# Reading an antibody interface on a bacterial cupin: a study guide

## The target and the starting design

The target is a cupin from Pseudomonadota, and the sequence here may be one domain of it. Cupins are known for their small β-barrel fold.

Target sequence: MLLPHITTDEHGHSLLGEVDLNMEPLGGFGGRDATYFRRIQAATQDVEYWRIGHALPGHFVDFAPTGASTFFAVFSGQMHMTVSNGESVQLARGDMMLAQDIAGQGHMTRFIGQEPCTYLMITMPGGFK

The binder is an antibody Fv, made of a heavy-chain variable domain (HC) and a light-chain variable domain (LC).

Starting design, HC and LC: VH: EVQLVESGGGLVQPGGSLRLSCAASGFTIDDYYMSWVRQAPGKGLEWVATINDDGGKTYYLDSVKGRFTISRDSSKNTLYLQMNSLRAEDTAVYYCAPSMYGAFDYWGQGTLVTVSS VL: DIQMTQSPSSLSASVGDRVTITCKASQNVGILLAWYQQKPGKAPKTLIYLISELETGVPSRFSGSGSGTDFTLTISSLQPEDFATYFCLQRWGGKSTFGQGTKVEIK

Backbone model:
Amino acid sequence: MLLPHITTDEHGHSLLGEVDLNMEPLGGFGGRDATYFRRIQAATQDVEYWRIGHALPGHFVDFAPTGASTFFAVFSGQMHMTVSNGESVQLARGDMMLAQDIAGQGHMTRFIGQEPCTYLMITMPGGFK
Amino acid sequence: EVQLVESGGGLVQPGGSLRLSCAASGFTIDDYYMSWVRQAPGKGLEWVATINDDGGKTYYLDSVKGRFTISRDSSKNTLYLQMNSLRAEDTAVYYCAPSMYGAFDYWGQGTLVTVSS
Amino acid sequence: DIQMTQSPSSLSASVGDRVTITCKASQNVGILLAWYQQKPGKAPKTLIYLISELETGVPSRFSGSGSGTDFTLTISSLQPEDFATYFCLQRWGGKSTFGQGTKVEIK
């Protein structure tokens, strides 16, 4: 499963790319063969804290580094993230992304559209495994 | 209409303290990064401090770090700058401004701080 | 921290002249470069953000260009109201840095 990914390059600029969650099969239920039941998950992450955010359209988080690896999941509304070279990604309901621009110039987030944006933000001080 | 009104400037002796205020109307300061920018008489612009949208992070010019504290009161829609251990080189007009796209689009009128014996 | 060096520090020009002001960053600052105009006794006014985006209400004789470390503000045909001081600005690590300013005076 590929997600949008923000990183910091060797010069401190934020870059937009993709990260693979490397979803792995779990053991099956109700049978001896794992192919009978299929559930996949990403690696377990160490979390410092998480928050539910609720931002009105027009809320503006200007360019700054995240300070720690940060995961976002959007439940409603839309957010728009811009990196050092002007590239951007738009997230809506069901979208997820990983921000790892911990230092350097960082990225900017706008909350857009006509609906409030409700989202989950998870801070992972040890990074993303 | 967006308005920013700085206040709290005045004459103070070296080592003294002042608290600047910036009352905002026409927008909610919690929606933006808010900054203080100063300008010494006859000199250029110098960024002083920034507070992020939720108040969890602050950023300071190295020469004021440890002496100045940026803060806000959401219920009054007001930004503050507590200035301690003031020095002659802190003499300036102080402006407050929100930032977007790495730039300051709206500025107040400024408030003058004079540090002299 | 990033340093921003403007040149020239001052210049004299006549109405109708093409004026070029440069700003050099000590390292690549991406797209986060803005230009300001300030007249005596007034707060600064945004001319350009994101290197080349004209702020609403700014005349088209103003333009911004550049990339990386080298940026230019150009006034294609100087007008009487353009005699002012100009500053560049960048943002990095949550901090902002202005250039020293360029004073444009009547010749």
């Amino acid at each position: 499963m590929l997600l949008p990914h923000i990183t910091t390059d060797e010069h401190g600029h934020s870059l937009l790319g993709e990260v693979d969650l490397n979803m792995e099969p779990l053991g099956g239920f109700g049978g001896r063969d794992a192919t009978y039941f299929r559930r996949i998950q990403a690696a377990t992450q160490d979390v410092e804290y998480w928050r539910i955010g609720h931002a009105l359209p027009g809320h503006f988080v200007d360019f700054a580094p995240t300070g720690a690896s940060t995961f976002f999941a959007v439940f409603s509304g839309q957010m728009h993230m811009t990196v050092s070279n002007g590239e951007s990604v738009q997230l809506a309901r069901g979208d997820m992304m990983l921000a790892q621009d911990i230092a350097g110039q960082g990225h900017m987030t706008r909350f857009i559209g006509q609906e409030p944006c409700t989202y989950l933000m998870i801070t992972m001080p040890g990074g993303f495994k | 209409e967006v308005q920013l009104v700085e206040s709290g400037g005045g004459l103070v002796q070296p080592g003294g303290s002042l608290r600047l205020s910036c009352a905002a109307s026409g927008f909610t300061i919690d929606d933006y990064y808010m900054s203080w920018v100063r300008q010494a008489p006859g000199k250029g612009l110098e960024w002083v401090a920034t507070i992020n949208d939720d108040g969890g992070k602050t950023y300071y010019l190295d020469s004021v770090k440890g002496r100045f504290t940026i803060s806000r009161d959401s219920s009054k829609n007001t930004l503050y700058l507590q200035m301690n251990s003031l020095r002659a080189e802190d003499t300036a007009v102080y402006y407050c401004a929100p930032s977007m796209y790495g730039a300051f689009d709206y500025w107040g009128q400024g408030t003058l701080v004079t540090v002299s014996s | 921290d990033i340093q921003m060096t403007q040149s020239p520090s001052s210049l004299s020009a006549s109405v109708g002249d093409r004026v070029t002001i440069t700003c050099k960053a000590s390292q690549n600052v991406g797209i986060l470069l803005a230009w300001y105009q300030q007249k005596p006794g007034k707060a600064p006014k945004t001319l350009i953000y994101l290197i080349s985006e004209l702020e609403t209400g700014v005349p088209s004789r103003f333009s911004g260009s550049g990339s990386g470390t080298d940026f230019t503000l150009t006034i294609s045909s100087l007008q009487p109201e353009d005699f002012a001081t100009y500053f560049c600005l960048q943002r990095w690590g949550g901090k902002s840095t202005f250039g020293q300013g360029t004073k444009v005076e009547i010749k």

Residues are numbered sequentially along each chain as shown, not by an antibody numbering scheme. Every structure and every binding outcome below is computed, and none has been measured.

In the starting model, both chains share the work. From CDR-H1, HC D31 H-bonds to target H59 and packs against it, and also pairs backbone to backbone with target F60. HC Y32 packs on target F60, and HC Y33 on target V61, D62 and A64. In CDR-H2, HC D53 H-bonds to target H59, HC D54 forms a salt bridge with target R51, and the side chain of HC K57 reaches the backbone of target P65 and T66. In CDR-H3, the side chain of HC S99 H-bonds to target D62, while HC M100, Y101 and G102 reach the same aspartate through their backbones. HC M100 also packs on target F60, and HC Y101 covers target F60, M108 and R110.

On the light chain, CDR-L1 runs along target H13, S84, N85, G86 and Q105, with LC L32 packing on target F63 and Q105. In CDR-L3, LC R91 forms a salt bridge with target D62, LC W92 lies across target H11, G12, H13, G104 and Q105, and LC G93 pairs with the backbone of target G104.

Each round below tests one or two swaps on the parent, meaning the best design so far.

## HC D31G with LC V29T

Problem: Could I trouble you to assess whether HC D31G (CDR-H1) and LC V29T (CDR-L1), made together, turn this binder into a better or a worse binder?

Solution: A worse binder, by prediction, so the parent stays. HC D31 uses its side chain to H-bond to and pack on target H59. G31 keeps only a backbone H-bond to H59, and the backbone pairing with target F60 disappears. LC T29 holds the same backbone H-bond to target Q105 as V29. A likely reason is that glycine has no side chain to cover the histidine, though the pair was tested only together.

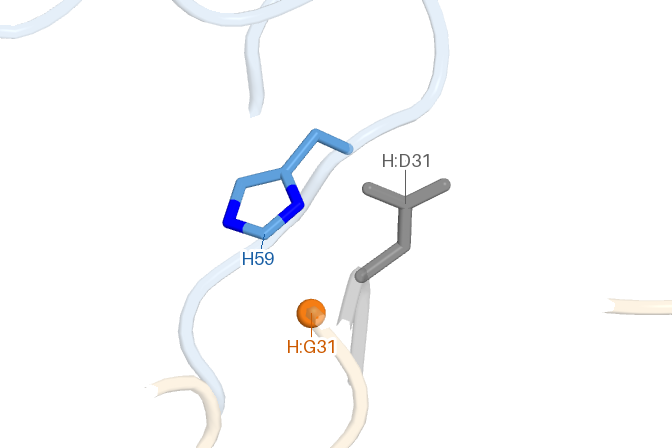
Close-up of HC D31G near target H59, with the old side chain in gray, the new one in orange and target residues in blue. The close-ups each come from a single predicted structure, whose polar contacts are dashed; the text goes by what most predictions agree on, which may be fewer bonds.

## LC R91Y

Problem: Would the LC R91Y variant, changed in CDR-L3, be a stronger or a weaker candidate for binding the target?

Solution: Weaker, it seems, and by a large predicted margin; the parent is kept. LC R91 forms a salt bridge with target D62, packs on D62 and F63, and H-bonds to the backbone of F63. With Y91 the model finds no dependable placement for the binder, so its new contacts can't be read. Tyrosine is aromatic but carries no positive charge, which probably leaves the acidic D62 poorly answered.

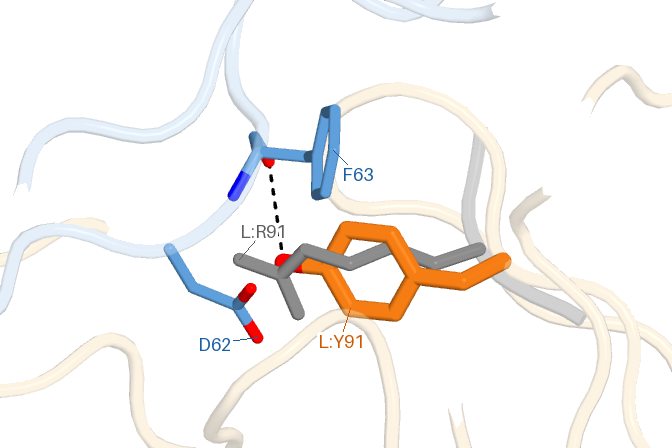
Close-up of LC R91Y with target D62 and F63.

## LC W92Y

Problem: Would you be able to tell me whether LC W92Y, also in CDR-L3, damages the interface between this binder and the target?

Solution: Yes, binding likely suffers, and badly; the parent is unchanged. LC W92 is the broadest light-chain contact, packing on target H11, G12, H13, G104 and Q105. The Y92 model is too uncertain to show what replaces that. Tyrosine keeps an aromatic ring but a smaller one, so a plausible reading is that it can't cover the same stretch.

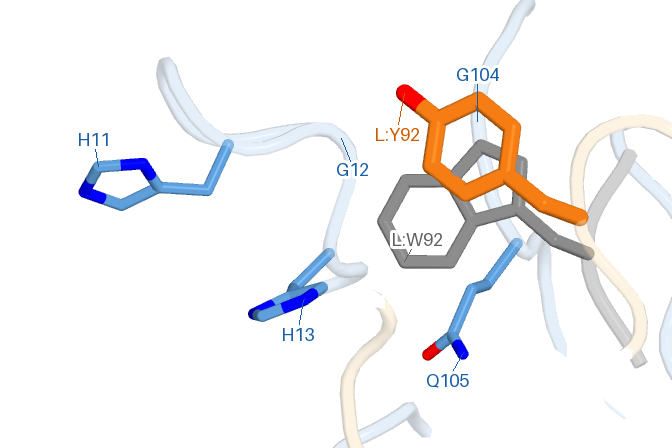
Close-up of LC W92Y with target H11, G12, H13, G104 and Q105.

## HC D31R with HC S99A

Problem: Would HC D31R (CDR-H1) together with HC S99A (CDR-H3) strengthen how the binder grips the target?

Solution: No, the pair is predicted to weaken the grip greatly, and the parent remains. HC D31 H-bonds to target H59, and HC S99 H-bonds to target D62. Neither new residue has a trustworthy modelled position. Alanine can't make the serine's side-chain H-bond, and arginine reverses the charge beside the histidine. Either could contribute, and this round can't separate them.

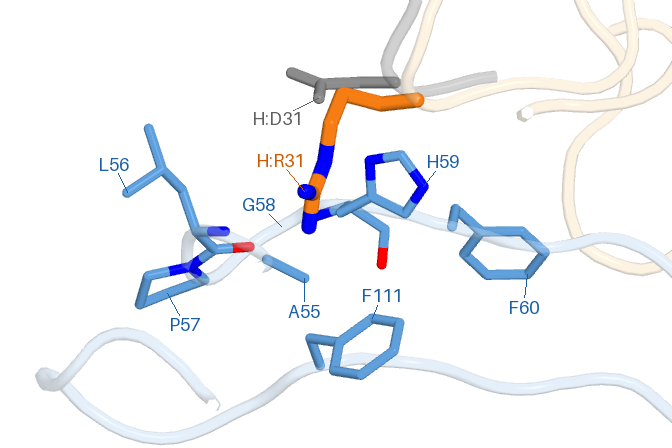
Close-up of HC D31R laid onto the earlier design's pose, with target A55, L56, P57, G58, H59, F60 and F111.

## HC Y32W with HC Y101W

Problem: Do HC Y32W (CDR-H1) and HC Y101W (CDR-H3), made together, hurt the binder's binding?

Solution: Yes, the prediction is that they hurt binding, so the parent holds its place. HC W32 still packs on target F60, as Y32 does. HC W101 keeps target M108 and R110 and the backbone H-bond to D62, but trades F60 for T82. Elsewhere, HC D31 loses its backbone pairing with F60, and LC R91 loses its packing on D62 and its H-bond to the backbone of F63. The larger tryptophan rings may disturb their neighbors, but which swap matters more is unknown.

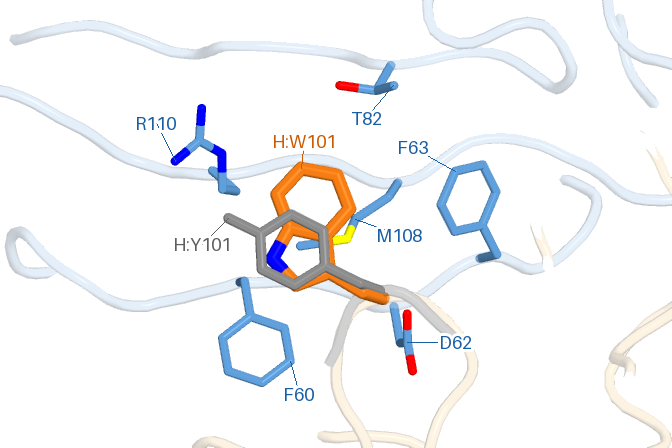
Close-up of HC Y101W with target F60, D62, F63, T82, M108 and R110.

## HC D31Q with HC Y33F

Problem: Do HC D31Q and HC Y33F, both in CDR-H1, improve binding to the target?

Solution: Yes, by prediction, and this design becomes the new parent. HC Q31 gives up D31's side-chain H-bond to target H59 but still packs there and keeps the backbone pairing with F60. HC F33 packs on the same target V61, D62 and A64 as Y33. The salt bridge between LC R91 and target D62 is absent in this model. The listed contacts therefore show losses and no gains, and they don't explain the improvement; nor can it be assigned to one swap.

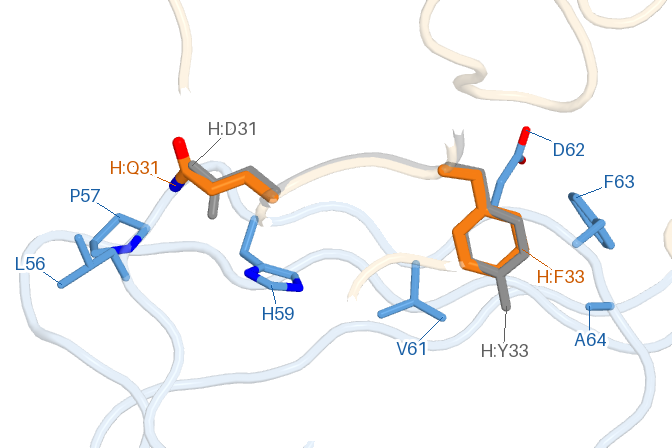
Close-up of HC Y33F and HC D31Q with target L56, P57, H59, V61, D62, F63 and A64.

## HC F33T with LC G94K

Problem: Could I trouble you to assess whether HC F33T (CDR-H1) with LC G94K (CDR-L3) turns this binder into a better or a worse binder?

Solution: A much worse binder, according to the prediction, and the parent stays. HC F33 packs on target V61, D62 and A64, whereas T33 has no steady contact with the target. LC K94, like G94, only grazes the target, near F63 and A64. HC Q31 also loses target H59 and F60, and HC D53 loses its H-bond to H59, even though the salt bridge between LC R91 and target D62 returns. Threonine is probably too small and polar to replace the phenyl ring, but the lysine's share is untested.

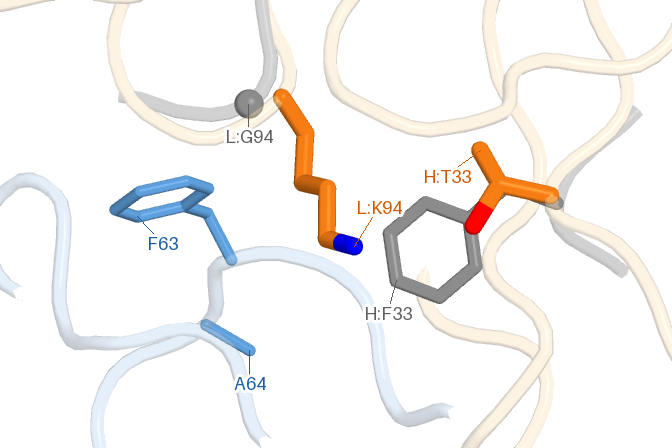
Close-up of HC F33T and LC G94K with target F63 and A64, the old binder laid onto the new pose.

## HC S99R with HC G102I

Problem: Would the variant with HC S99R and HC G102I, both in CDR-H3, be a stronger or a weaker candidate for binding the target?

Solution: Weaker, it seems, and far weaker in the prediction; the parent is retained. HC R99 replaces the serine's H-bond to target D62 with a salt bridge. HC I102 packs on target M108 but loses G102's backbone H-bond to D62. At the same time, HC Q31 lets go of target H59 and F60, and HC Y32 of F60. Two bulkier side chains may crowd this loop, so the added charge pairing doesn't rescue the design.

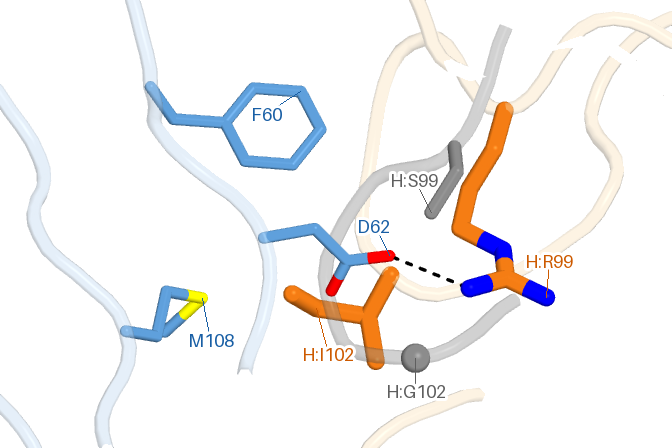
Close-up of HC G102I and HC S99R with target F60, D62 and M108.

## LC L32Y with LC G93S

Problem: Would you be able to tell me whether LC L32Y (CDR-L1) with LC G93S (CDR-L3) damages the interface between this binder and the target?

Solution: No, the pair likely benefits binding, and it becomes the new parent. LC L32 packs on target F63 and Q105; Y32 packs on D62 and F63 and H-bonds to D62. LC S93 uses its side chain to H-bond to the backbone of target G104, where G93 had a backbone pairing. The LC R91 salt bridge with D62 returns, while HC M100 and Y101 lose their backbone H-bonds to D62. The new polar side chains may help, but the two are not separated here.

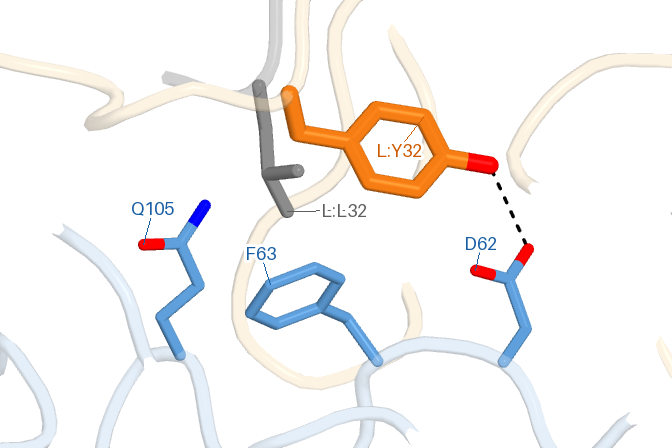
Close-up of LC L32Y with target D62, F63 and Q105.

## HC D53M with LC S93A

Problem: Would HC D53M (CDR-H2) with LC S93A (CDR-L3) strengthen how the binder grips the target?

Solution: No, it is expected to weaken the grip severely, and the parent carries on. HC D53 H-bonds to and packs on target H59, and LC S93 H-bonds to the backbone of target G104. The model gives no reliable position for either replacement. Methionine has no charge to offer the histidine and alanine has no hydroxyl, so both losses are plausible causes.

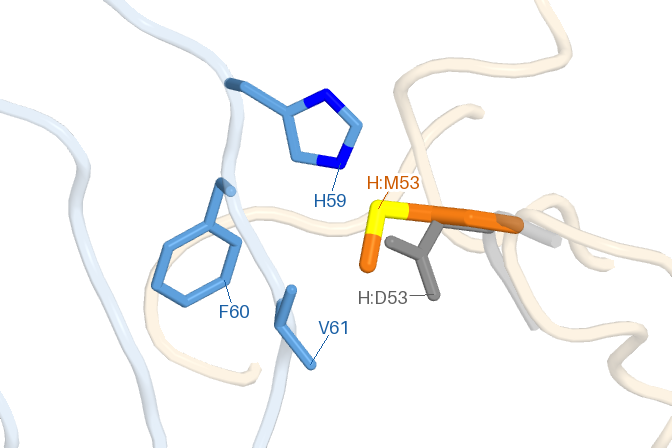
Close-up of HC D53M laid onto the earlier design's pose, with target H59, F60 and V61.

## HC D53Y with LC G94T

Problem: Does HC D53Y (CDR-H2), combined with LC G94T (CDR-L3), hurt the binder's binding?

Solution: Yes, the predicted harm is large, and the parent is kept. HC D53 again starts with its H-bond and packing on target H59, while LC G94 is only at the edge of target F63 and P65. Neither Y53 nor T94 can be placed with confidence. Tyrosine is polar but much larger than aspartate and uncharged, which may be why it doesn't serve here; the threonine could also contribute.

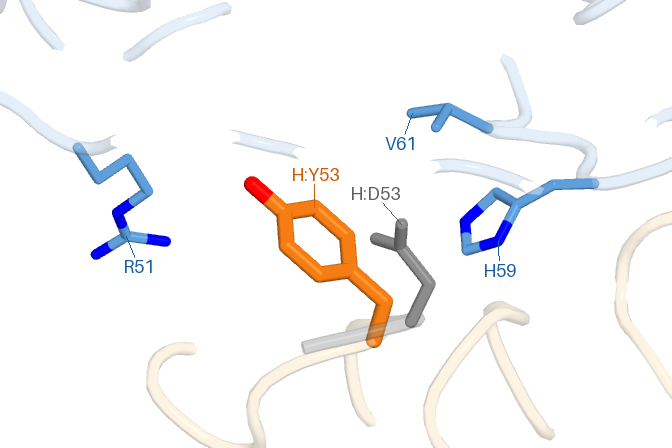
Close-up of HC D53Y laid onto the earlier design's pose, with target R51, H59 and V61.

## LC Y32V

Problem: Does LC Y32V, in CDR-L1, improve binding to the target?

Solution: Yes, the prediction favors it, and it becomes the new parent. LC Y32 H-bonds to target D62 and packs on D62 and F63. V32 gives up D62 and packs on F63 and Q105 instead. HC M100 and Y101 regain their backbone H-bonds to D62, and M100 packs on target F60 again. A compact nonpolar side chain probably suits F63 while leaving D62 to the heavy chain.

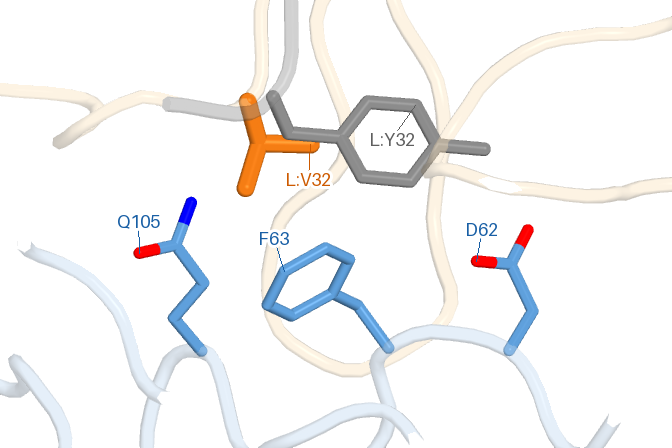
Close-up of LC Y32V with target D62, F63 and Q105.

## LC S93E

Problem: Could I trouble you to assess whether LC S93E, in CDR-L3, turns this binder into a better or a worse binder?

Solution: Neither; it is predicted to stay comparable, so the parent is not replaced. LC S93 H-bonds to target G104 through both its backbone and its side chain. E93 keeps both links and adds packing on G104. Serine and glutamate can both H-bond through their side chains, which fits the even result.

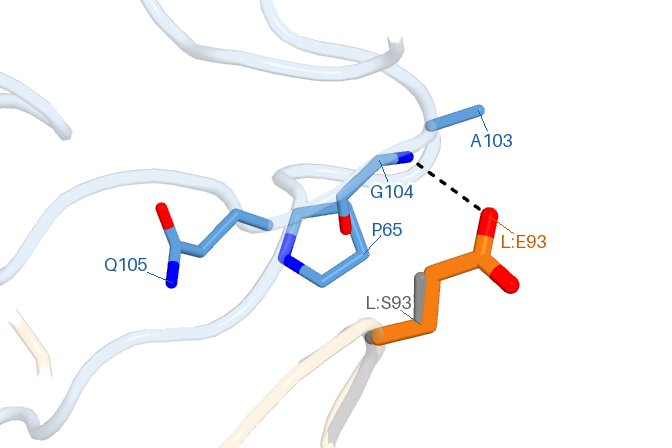
Close-up of LC S93E with target P65, A103, G104 and Q105.

## HC D30S

Problem: Would the HC D30S variant, changed in CDR-H1, be a stronger or a weaker candidate for binding the target?

Solution: Neither; it seems equivalent in the prediction, and the parent stays. Both HC D30 and S30 sit at the margin of the interface, with only slight contact to target H59. One H-bond from HC K57 to the backbone of target T66 is lost elsewhere. A residue this peripheral probably has little influence.

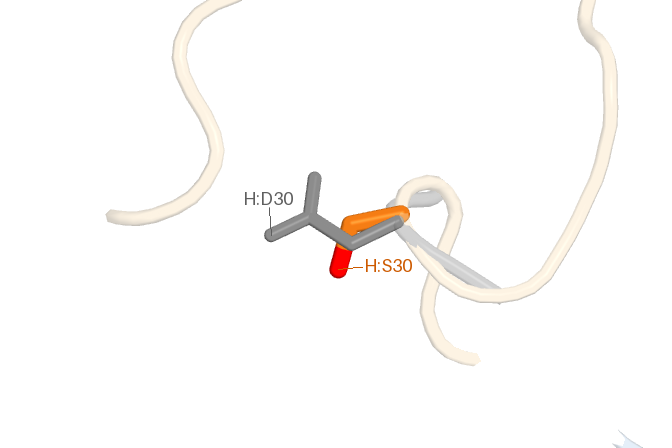
Close-up of HC D30S, with no target residue close enough to be drawn.

## LC N28Y with LC G94L

Problem: Would you be able to tell me whether LC N28Y (CDR-L1) with LC G94L (CDR-L3) damages the interface between this binder and the target?

Solution: Yes, binding likely suffers heavily, and the parent remains. LC Y28 keeps N28's backbone H-bond to target H13 and its packing there. LC L94 packs on target A64, where G94 had only marginal contact with F63 and P65. LC R91 shifts its packing from F63 to D62. These modest changes don't account for so large a drop, and the round can't say which swap causes it.

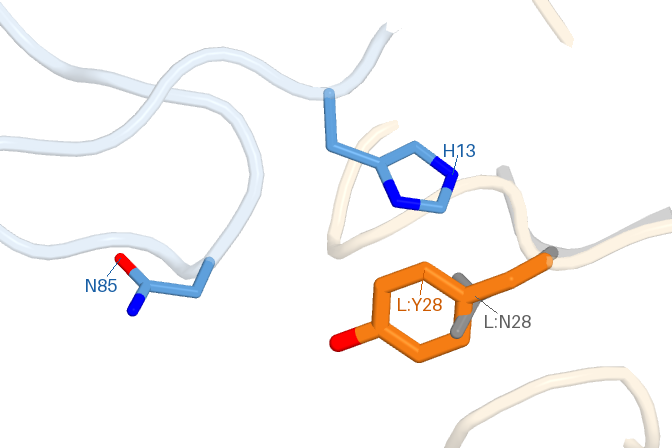
Close-up of LC N28Y with target H13 and N85.

## HC D53L with HC Y101V

Problem: Would HC D53L (CDR-H2) with HC Y101V (CDR-H3) strengthen how the binder grips the target?

Solution: No, it is predicted to weaken the grip greatly, and the parent is kept. HC D53 H-bonds to and packs on target H59; L53 packs on V61 instead. HC Y101 packs on target F60, M108 and R110 and H-bonds to R110, but V101 retains only the backbone H-bond to D62. Leucine lacks the acid's charge and valine lacks the tyrosine's ring and hydroxyl, so both probably cost something.

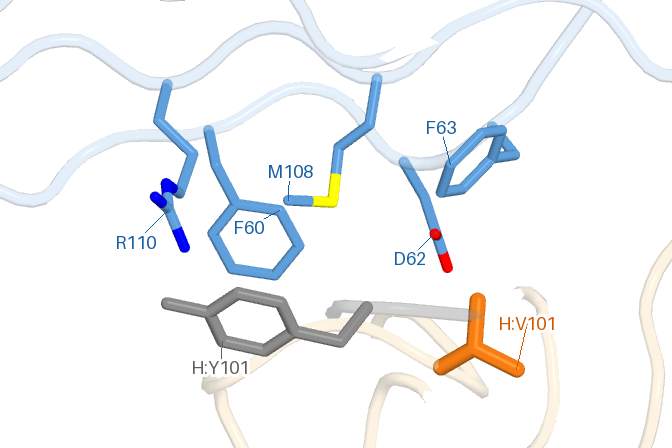
Close-up of HC Y101V with target F60, D62, F63, M108 and R110.

## LC G30A

Problem: Does LC G30A, in CDR-L1, hurt the binder's binding?

Solution: No, predicted binding is essentially unchanged, and the parent stands. LC G30 lies close to target H13, S84 and Q105 without firm contact. A30 packs on S84. One added methyl group is a small change, which fits the flat result.

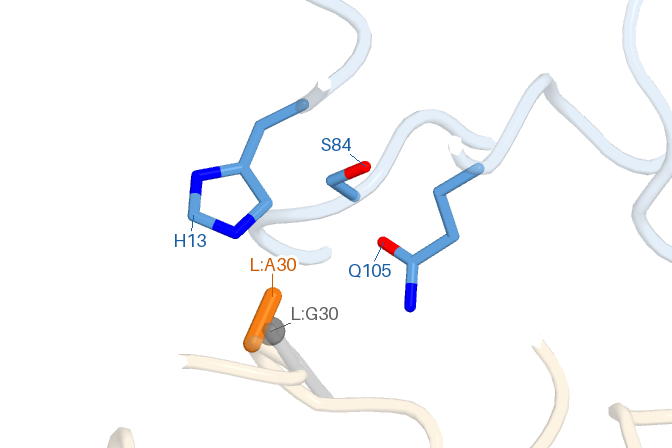
Close-up of LC G30A with target H13, S84 and Q105.

## The best design

The overall best is the parent left standing after LC Y32V. Relative to the start, it carries HC D31Q, HC Y33F, LC L32V and LC G93S, and it is predicted to bind far better.

Final design, HC and LC: VH: EVQLVESGGGLVQPGGSLRLSCAASGFTIDQYFMSWVRQAPGKGLEWVATINDDGGKTYYLDSVKGRFTISRDSSKNTLYLQMNSLRAEDTAVYYCAPSMYGAFDYWGQGTLVTVSS VL: DIQMTQSPSSLSASVGDRVTITCKASQNVGIVLAWYQQKPGKAPKTLIYLISELETGVPSRFSGSGSGTDFTLTISSLQPEDFATYFCLQRWSGKSTFGQGTKVEIK

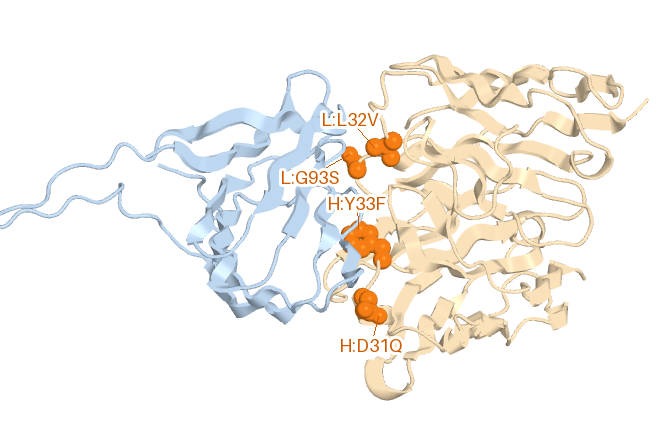
The whole final complex, with the target in pale blue, the binder in pale orange and the side chains that differ from the start as orange spheres.

## What this target wants from a binder

The predictions favor a positive charge and a broad aromatic ring side by side in CDR-L3. LC R91 faces target D62 and F63, and LC W92 covers the stretch from H11 to H13 plus G104 and Q105. Each loses heavily when changed alone to tyrosine, so these are the clearest lessons.

Next to target H59, they favor keeping the acid at HC D53. Methionine, tyrosine and leucine all go with large losses, though always alongside a second swap. At HC 31, glutamine appears in an improved design, while glycine and arginine appear in worse ones; again, every test is paired.

Against target V61, D62 and A64, an aromatic residue at HC 33 looks suitable, and threonine is a poor prospect. HC Y101 seems best left as tyrosine over F60, M108 and R110, since tryptophan and valine both come with losses in pairs. The small residues HC S99 and G102 near D62 also look worth keeping, with the same caution.

At LC 32, near F63, compact nonpolar valine is favored over tyrosine, a comparison made on its own. At LC 93, a side chain that can H-bond to the backbone of G104 fits well: serine and glutamate come out level, while alanine appears only in a failing pair. LC G94 is best left alone until tested singly, because lysine, threonine and leucine there all accompany large losses.

HC D30 and LC G30 tolerate the small swaps tried and offer little predicted gain. HC D54 and K57 make polar contacts with target R51, P65 and T66, but they are never varied, so their importance remains open.